# Side-chain changes in a minibinder against a DUF6948 domain protein

The starting design was an 89-residue helical minibinder, modelled against a DUF6948 domain-containing protein from Alphaproteobacteria.

Target sequence: MTEQTQTTHPEVGKYCIIRTYSAGVHAGTVAQVSADWHQVTLNASRRIWRWEGAFTLSAVSQTGIDIETSRVAVVVPVIYLNDVIEIIPTTSQARATIEAAHG

Starting design: SRIIEINRDELARNPVAAAREIARRLGFEEADRLSAKDAVPIAAFAMAEIDGGDDRESERYRREMASIERMFRESGSSLLRRVYEKLRQ

In silico complex, binder last:
Amino acid sequence: MTEQTQTTHPEVGKYCIIRTYSAGVHAGTVAQVSADWHQVTLNASRRIWRWEGAFTLSAVSQTGIDIETSRVAVVVPVIYLNDVIEIIPTTSQARATIEAAHG
Amino acid sequence: SRIIEINRDELARNPVAAAREIARRLGFEEADRLSAKDAVPIAAFAMAEIDGGDDRESERYRREMASIERMFRESGSSLLRRVYEKLRQ
Repeated sequence: MTEQTQTTHPEVGKYCIIRTYSAGVHAGTVAQVSADWHQVTLNASRRIWRWEGAFTLSAVSQTGIDIETSRVAVVVPVIYLNDVIEIIPTTSQARATIEAAHG
Repeated sequence: SRIIEINRDELARNPVAAAREIARRLGFEEADRLSAKDAVPIAAFAMAEIDGGDDRESERYRREMASIERMFRESGSSLLRRVYEKLRQ
């Protein structure tokens, strides 16, 4: 008898901001996180090229972005991110600003 | 009472359109004229309600809802204030 099935990362199913070492910042719904947390699959993901209205990604995760001055890419159905260094769940307020931004 | 059913995937994919639909279902004729900026507080409220679940008594949920209420108040929009009052019922 071995250990049971998968161990689901607590952020799977949640909308998160993902910071990567060299592939930028992305936001989407976490579909999968590798055991060492360095690889993340996001659904309905948008790359955040520039965020305004907050200085840090921690602040962005709480209050969101200024949708008029920030630069957020069009949504992609799925992205596979490597070299992840931060997985930051967002508030509903923050999510709404990121998803409402025009791509 | 508030009875608003919105598709979770549609809310995520097009939060501005979802916010306009919510306002329309609440009876506001001005719903289609909501700007993207003014649609954000309504979309945030809907997202918080869908994701709230059993967490509604937590300090985190109350803090999040207070921030959303501030978005409505700071808009300066009488429409958004009227929408918020119906959403809270």

The binder lay along a helix near the target's C-terminus. From binder helix 2, Pro15 rested on target Glu99 and Ala100, and Val16 on Ala100. From helix 3, Val40 covered target Ala96 and Thr97, Met47 met Arg95 and Ala96, and the Ala48 backbone hydrogen-bonded to Ser92. From helix 4, Glu64 lay against target Thr91 and hydrogen-bonded to Ser92, while Met71 touched Gln93.

All structures and binding effects here were computed, and none was measured. Each design was compared with the parent sequence, the best one up to that point.

## S67Y

Binder Ser67, in helix 4, only grazed target Gln93. With tyrosine there, predicted affinity was lower. No reliable pose emerged, perhaps because the ring needed more room than the site offered.

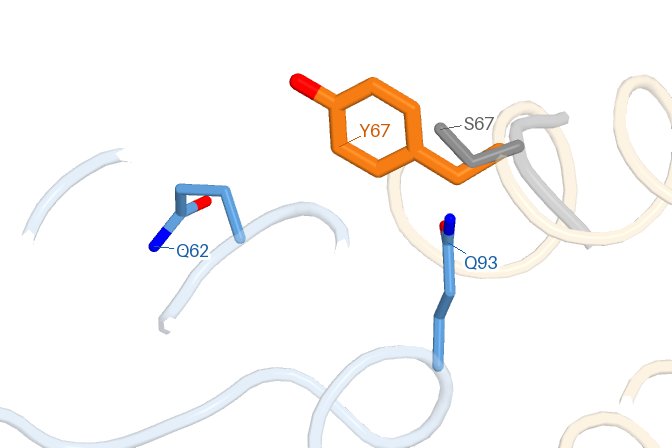
S67Y near target Gln62 and Gln93, with the old side chain gray, the new one orange and target residues blue. Dashes in these pictures mark polar contacts in a single prediction; some don't hold up in repeat predictions, and the text doesn't count them.

## L11A

Leu11, in binder helix 1, had no lasting contact with the target. The alanine design came out behind in the prediction. Its placement was uncertain, and leucine may have been supporting the binder's own fold.

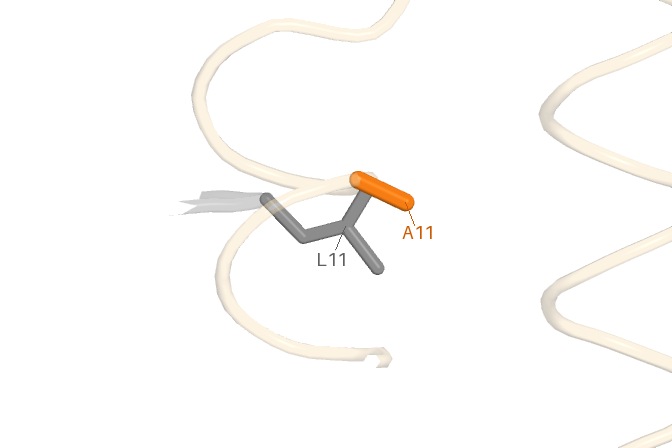
L11A, with no target residue close enough to draw.

## P15E/V40R

Binder Pro15 sat on target Glu99 and Ala100, and Val40 on Ala96 and Thr97. Making both charged lowered predicted affinity. The complex could not be modelled with confidence. Glutamate beside target Glu99 or a bulky arginine over Ala96 could each have been responsible.

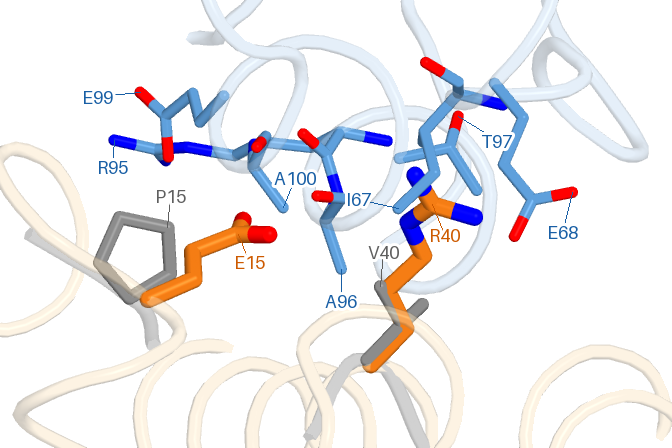
P15E/V40R laid onto the earlier design's pose, with target Ile67, Glu68, Arg95, Ala96, Thr97, Glu99 and Ala100.

## M47L/L80A

Binder Met47 lay against target Arg95 and Ala96, while Leu80, in helix 5, made no regular contact. Predicted affinity was essentially unchanged, and the parent sequence stayed. Leu47 met the same two residues and Ala80 none, suggesting that a similarly sized hydrophobic side chain could replace the methionine.

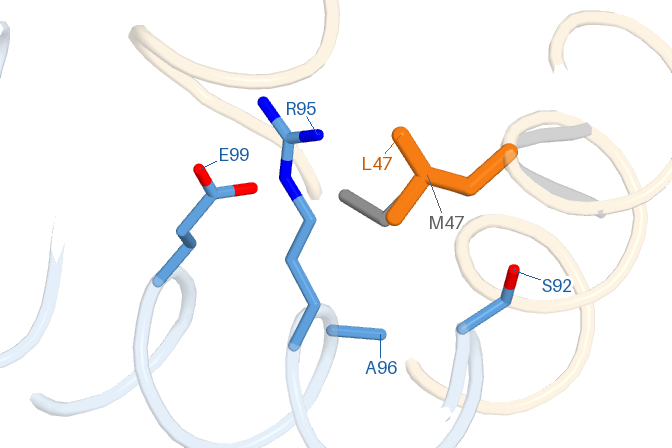
M47L with target Ser92, Arg95, Ala96 and Glu99.

## A36Y

Ala36, in binder helix 3, brushed the target's loop residue Ile67. Tyrosine put the design behind in the prediction. It had no dependable pose, possibly because the ring crowded that loop.

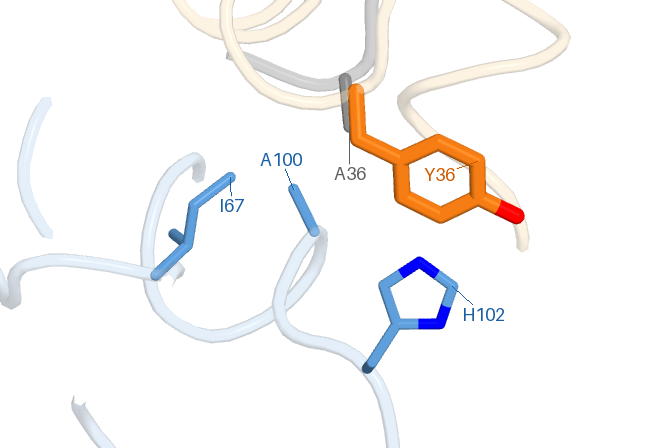
A36Y with target Ile67, Ala100 and His102.

## K37Y

Binder Lys37 lightly touched target Ile67 and Glu68. Predicted affinity fell with tyrosine. The binding position became uncertain, and losing a flexible, positive side chain beside an acidic loop may have contributed.

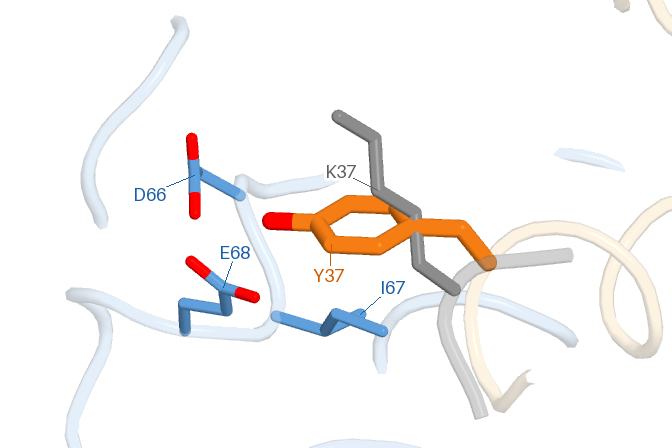
K37Y with target Asp66, Ile67 and Glu68.

## L11M/A48P

Binder Leu11 had no consistent target contact, whereas Ala48 hydrogen-bonded to Ser92 through its backbone. The pair came out behind in the prediction, without a trustworthy pose. Proline lacks a backbone NH and could have distorted helix 3, though the change at 11 may also have mattered.

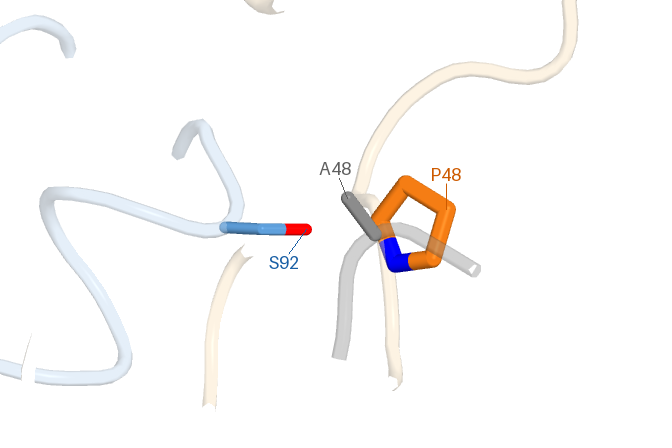
A48P laid onto the earlier design's pose, with target Ser92.

## S67G

Binder Ser67, at the edge of target Gln93, was replaced by glycine. Predicted affinity was much higher, and this became the parent sequence. Gly67 still only grazed Gln93, but binder Asp51 gained a hydrogen bond to target Ser92. Together with the tyrosine result, this suggested that less bulk here let the binder settle better.

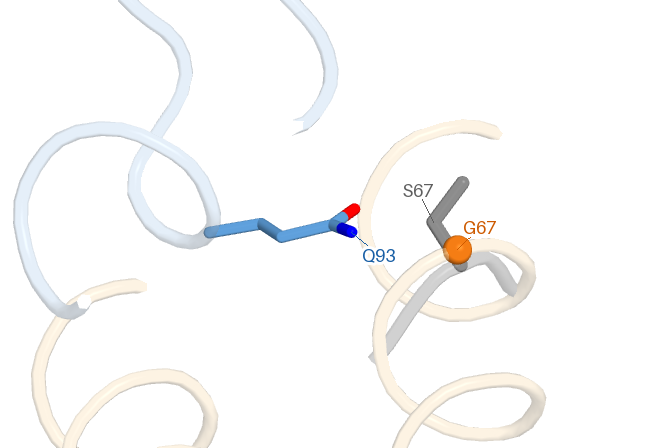
S67G with target Gln93.

## A12S/A48E

Binder Ala12 barely reached target Arg95 and Glu99, and Ala48 now only skimmed Ser92. The design came out ahead in the prediction, and both changes were kept. Ser12 hydrogen-bonded to Arg95 and Glu99, and Glu48 to Ser92. Binder Asp51 traded its Ser92 bond for a salt bridge with Arg95. Supplying partners for these polar target groups probably helped, although the two contributions could not be separated.

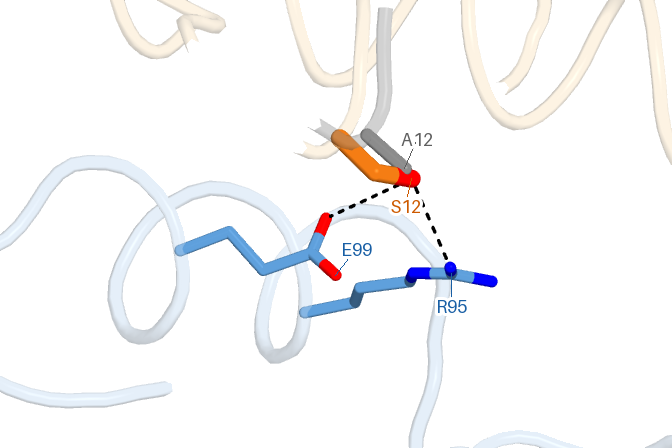
A12S with target Arg95 and Glu99.

## V16Y

In this parent sequence, binder Val16 touched target Ala100 only lightly. Tyrosine gave lower predicted affinity. The ring found no stable contact, while binder Val40 picked up target Ile67, hinting at an unhelpful shift in seating.

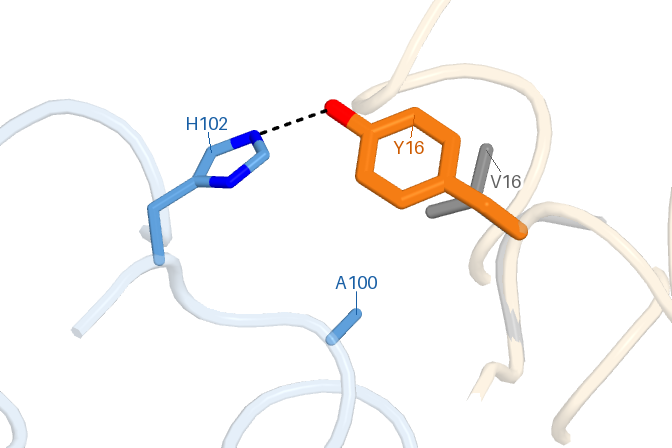
V16Y with target Ala100 and His102.

## K37N

Binder Lys37, still just touching target Ile67 and Glu68, became asparagine. The prediction put this design far behind. Yet Asn37 lay against both residues and hydrogen-bonded to Glu68, and binder Arg8 no longer sat near the like-charged target Arg95. These contacts did not explain the loss. As with tyrosine, removing the positive charge may have been costly.

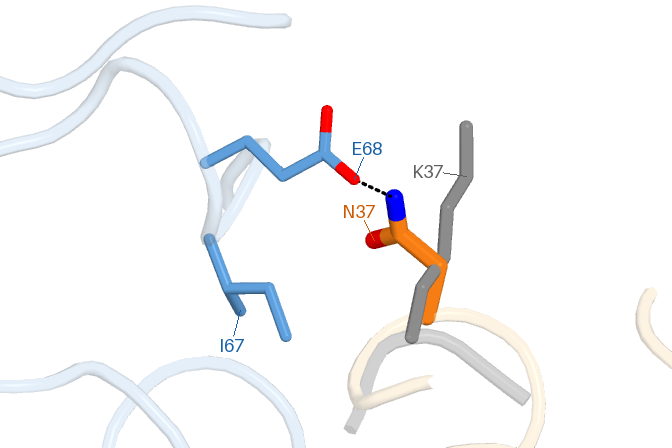
K37N with target Ile67 and Glu68.

## I4S/N7D

Ile4 and Asn7, in the binder's N-terminal loop, made no sustained target contact. Predicted affinity rose, and both changes entered the parent sequence. Neither new residue engaged the target, so the contacts left the gain unexplained.

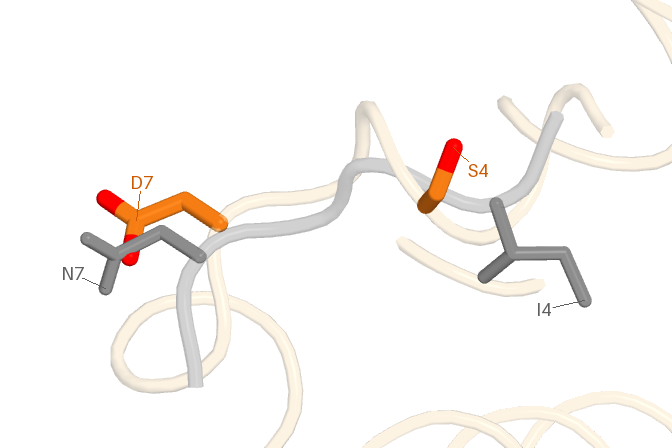
I4S/N7D, with no target residue within drawing distance.

## R8P

Arg8, in binder helix 1, held its positive charge near target Arg95. With proline, the prediction was about level, and the change was not kept. Pro8 made no steady contact, so either the repulsion cost little or proline offset the relief.

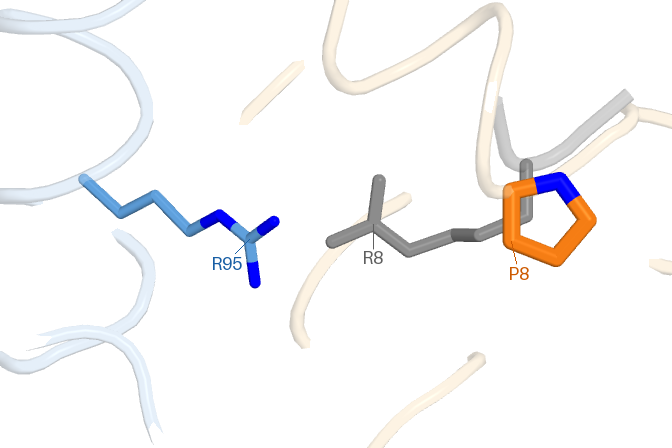
R8P with target Arg95.

## G52A

Gly52, in binder helix 3, had no persistent target contact. Alanine came out ahead in the prediction and was carried forward. It gained no contact, but alanine favors helices more than glycine does and may have steadied the helix carrying Met47 and Glu48.

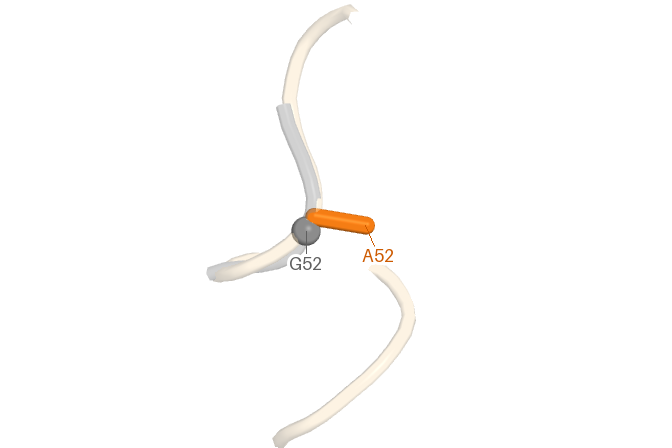
G52A, with no target residue near enough to show.

## V16Y/M47T

Binder Val16 skimmed target Ala100, and Met47 rested on Arg95 and Ala96. Predicted affinity dropped sharply. Tyr16 again found no partner, Thr47 lay against target Ser92 instead, and binder Ser12 lost its bond to Arg95. V16Y alone had cost less, on an earlier parent sequence, so the short, polar threonine probably added to the loss.

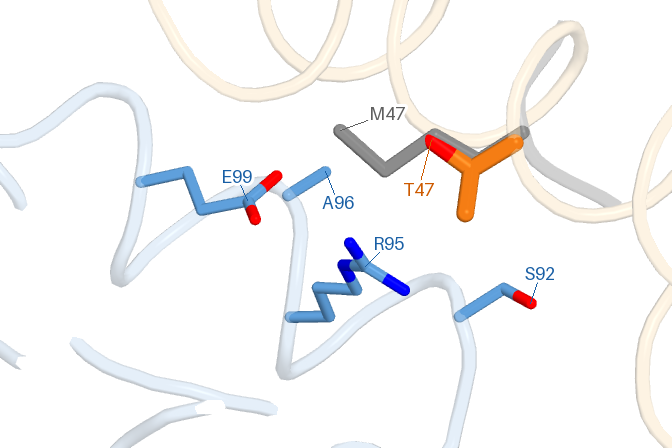
M47T with target Ser92, Arg95, Ala96 and Glu99.

## S12G/K37R

Binder Ser12 hydrogen-bonded to target Arg95 and Glu99, and Lys37 now lay against Glu68. The design fell behind in the prediction. Arg37 formed salt bridges with target Asp66 and Glu68, but Gly12 merely brushed Glu99. Losing the serine's bonds may have outweighed the new charge pairs, though arginine was never tried alone.

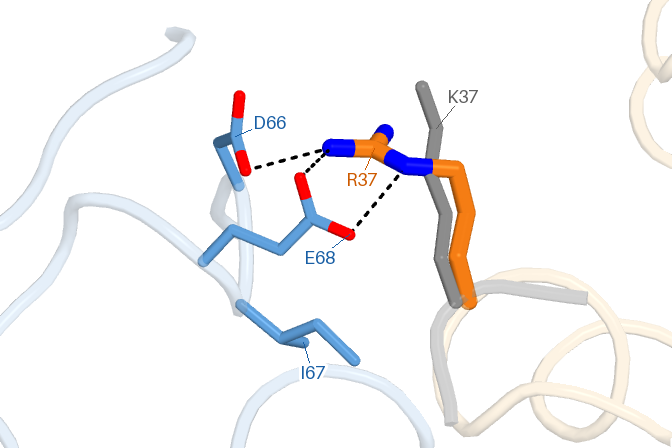
K37R with target Asp66, Ile67 and Glu68.

## E48D

Binder Glu48 hydrogen-bonded to target Ser92. Aspartate, one carbon shorter, made predicted affinity much lower. Asp48 hardly reached Ser92, and although binder Glu64 gained a bond to that serine, Ser12 lost its bond to target Glu99. With the charge unchanged, reach was the likely difference.

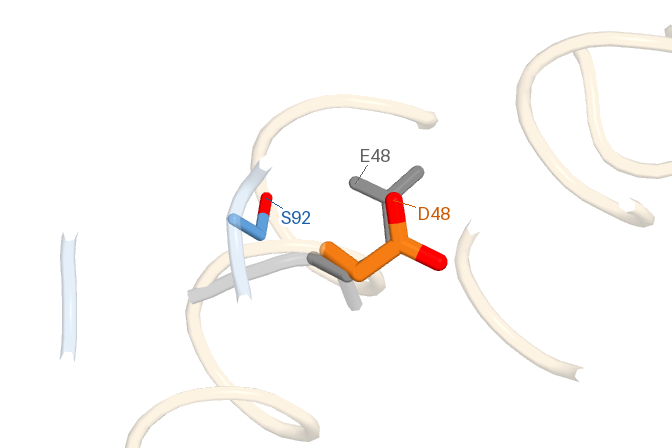
E48D with target Ser92.

## A43G

Ala43, in binder helix 3, just touched target Ala96. Glycine left the design far behind in the prediction. The light contact remained, but binder Pro15 came away from target Glu99. Glycine may have loosened the helix, in keeping with the result at position 52.

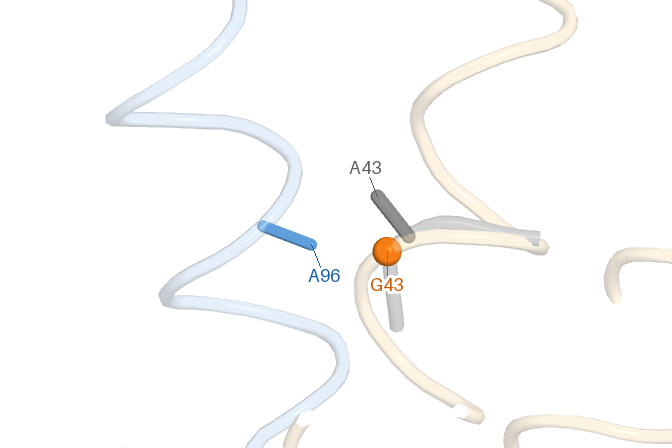
A43G with target Ala96.

## I4S/N7D/A12S/A48E/G52A/S67G

The best design was the one reached with G52A, carrying these six changes. Its interface was modelled with confidence, and its predicted affinity was much higher than that of the starting design.

Final sequence: SRISEIDRDELSRNPVAAAREIARRLGFEEADRLSAKDAVPIAAFAMEEIDAGDDRESERYRREMAGIERMFRESGSSLLRRVYEKLRQ

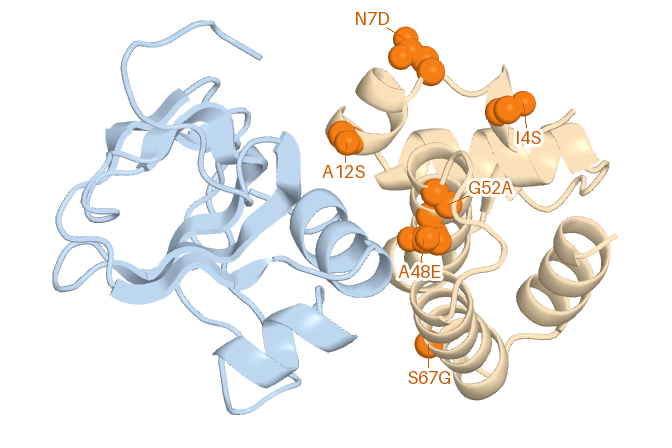
The final complex, with the target pale blue, the binder pale orange and side chains that differ from the start as orange spheres.

## What the predictions favor for this target

The predictions favored a binder that covered the target helix from Ser92 to Ala100 with nonpolar side chains of modest size. Binder Pro15 lay on Glu99 and Ala100, Val40 on Ala96 and Thr97, and Met71 on Gln93. Methionine or leucine at 47 covered Arg95 and Ala96.

Polar contacts flanked this patch. Serine at binder position 12 bridged target Arg95 and Glu99, position 48 needed glutamate's length to reach Ser92, and Glu64 met Thr91 and the Ser92 backbone. Lysine at 37, beside target Glu68, did better than either uncharged replacement. Glycine was preferred at binder position 67, but alanine at 43 and 52 in helix 3.

The predictions disfavored tyrosine at binder positions 16, 36, 37 and 67, alanine in place of Leu11, and aspartate at 48. Charges at 15 and 40, threonine at 47, proline at 48 and glycine at 12 also looked best avoided, although each was tested only alongside another change.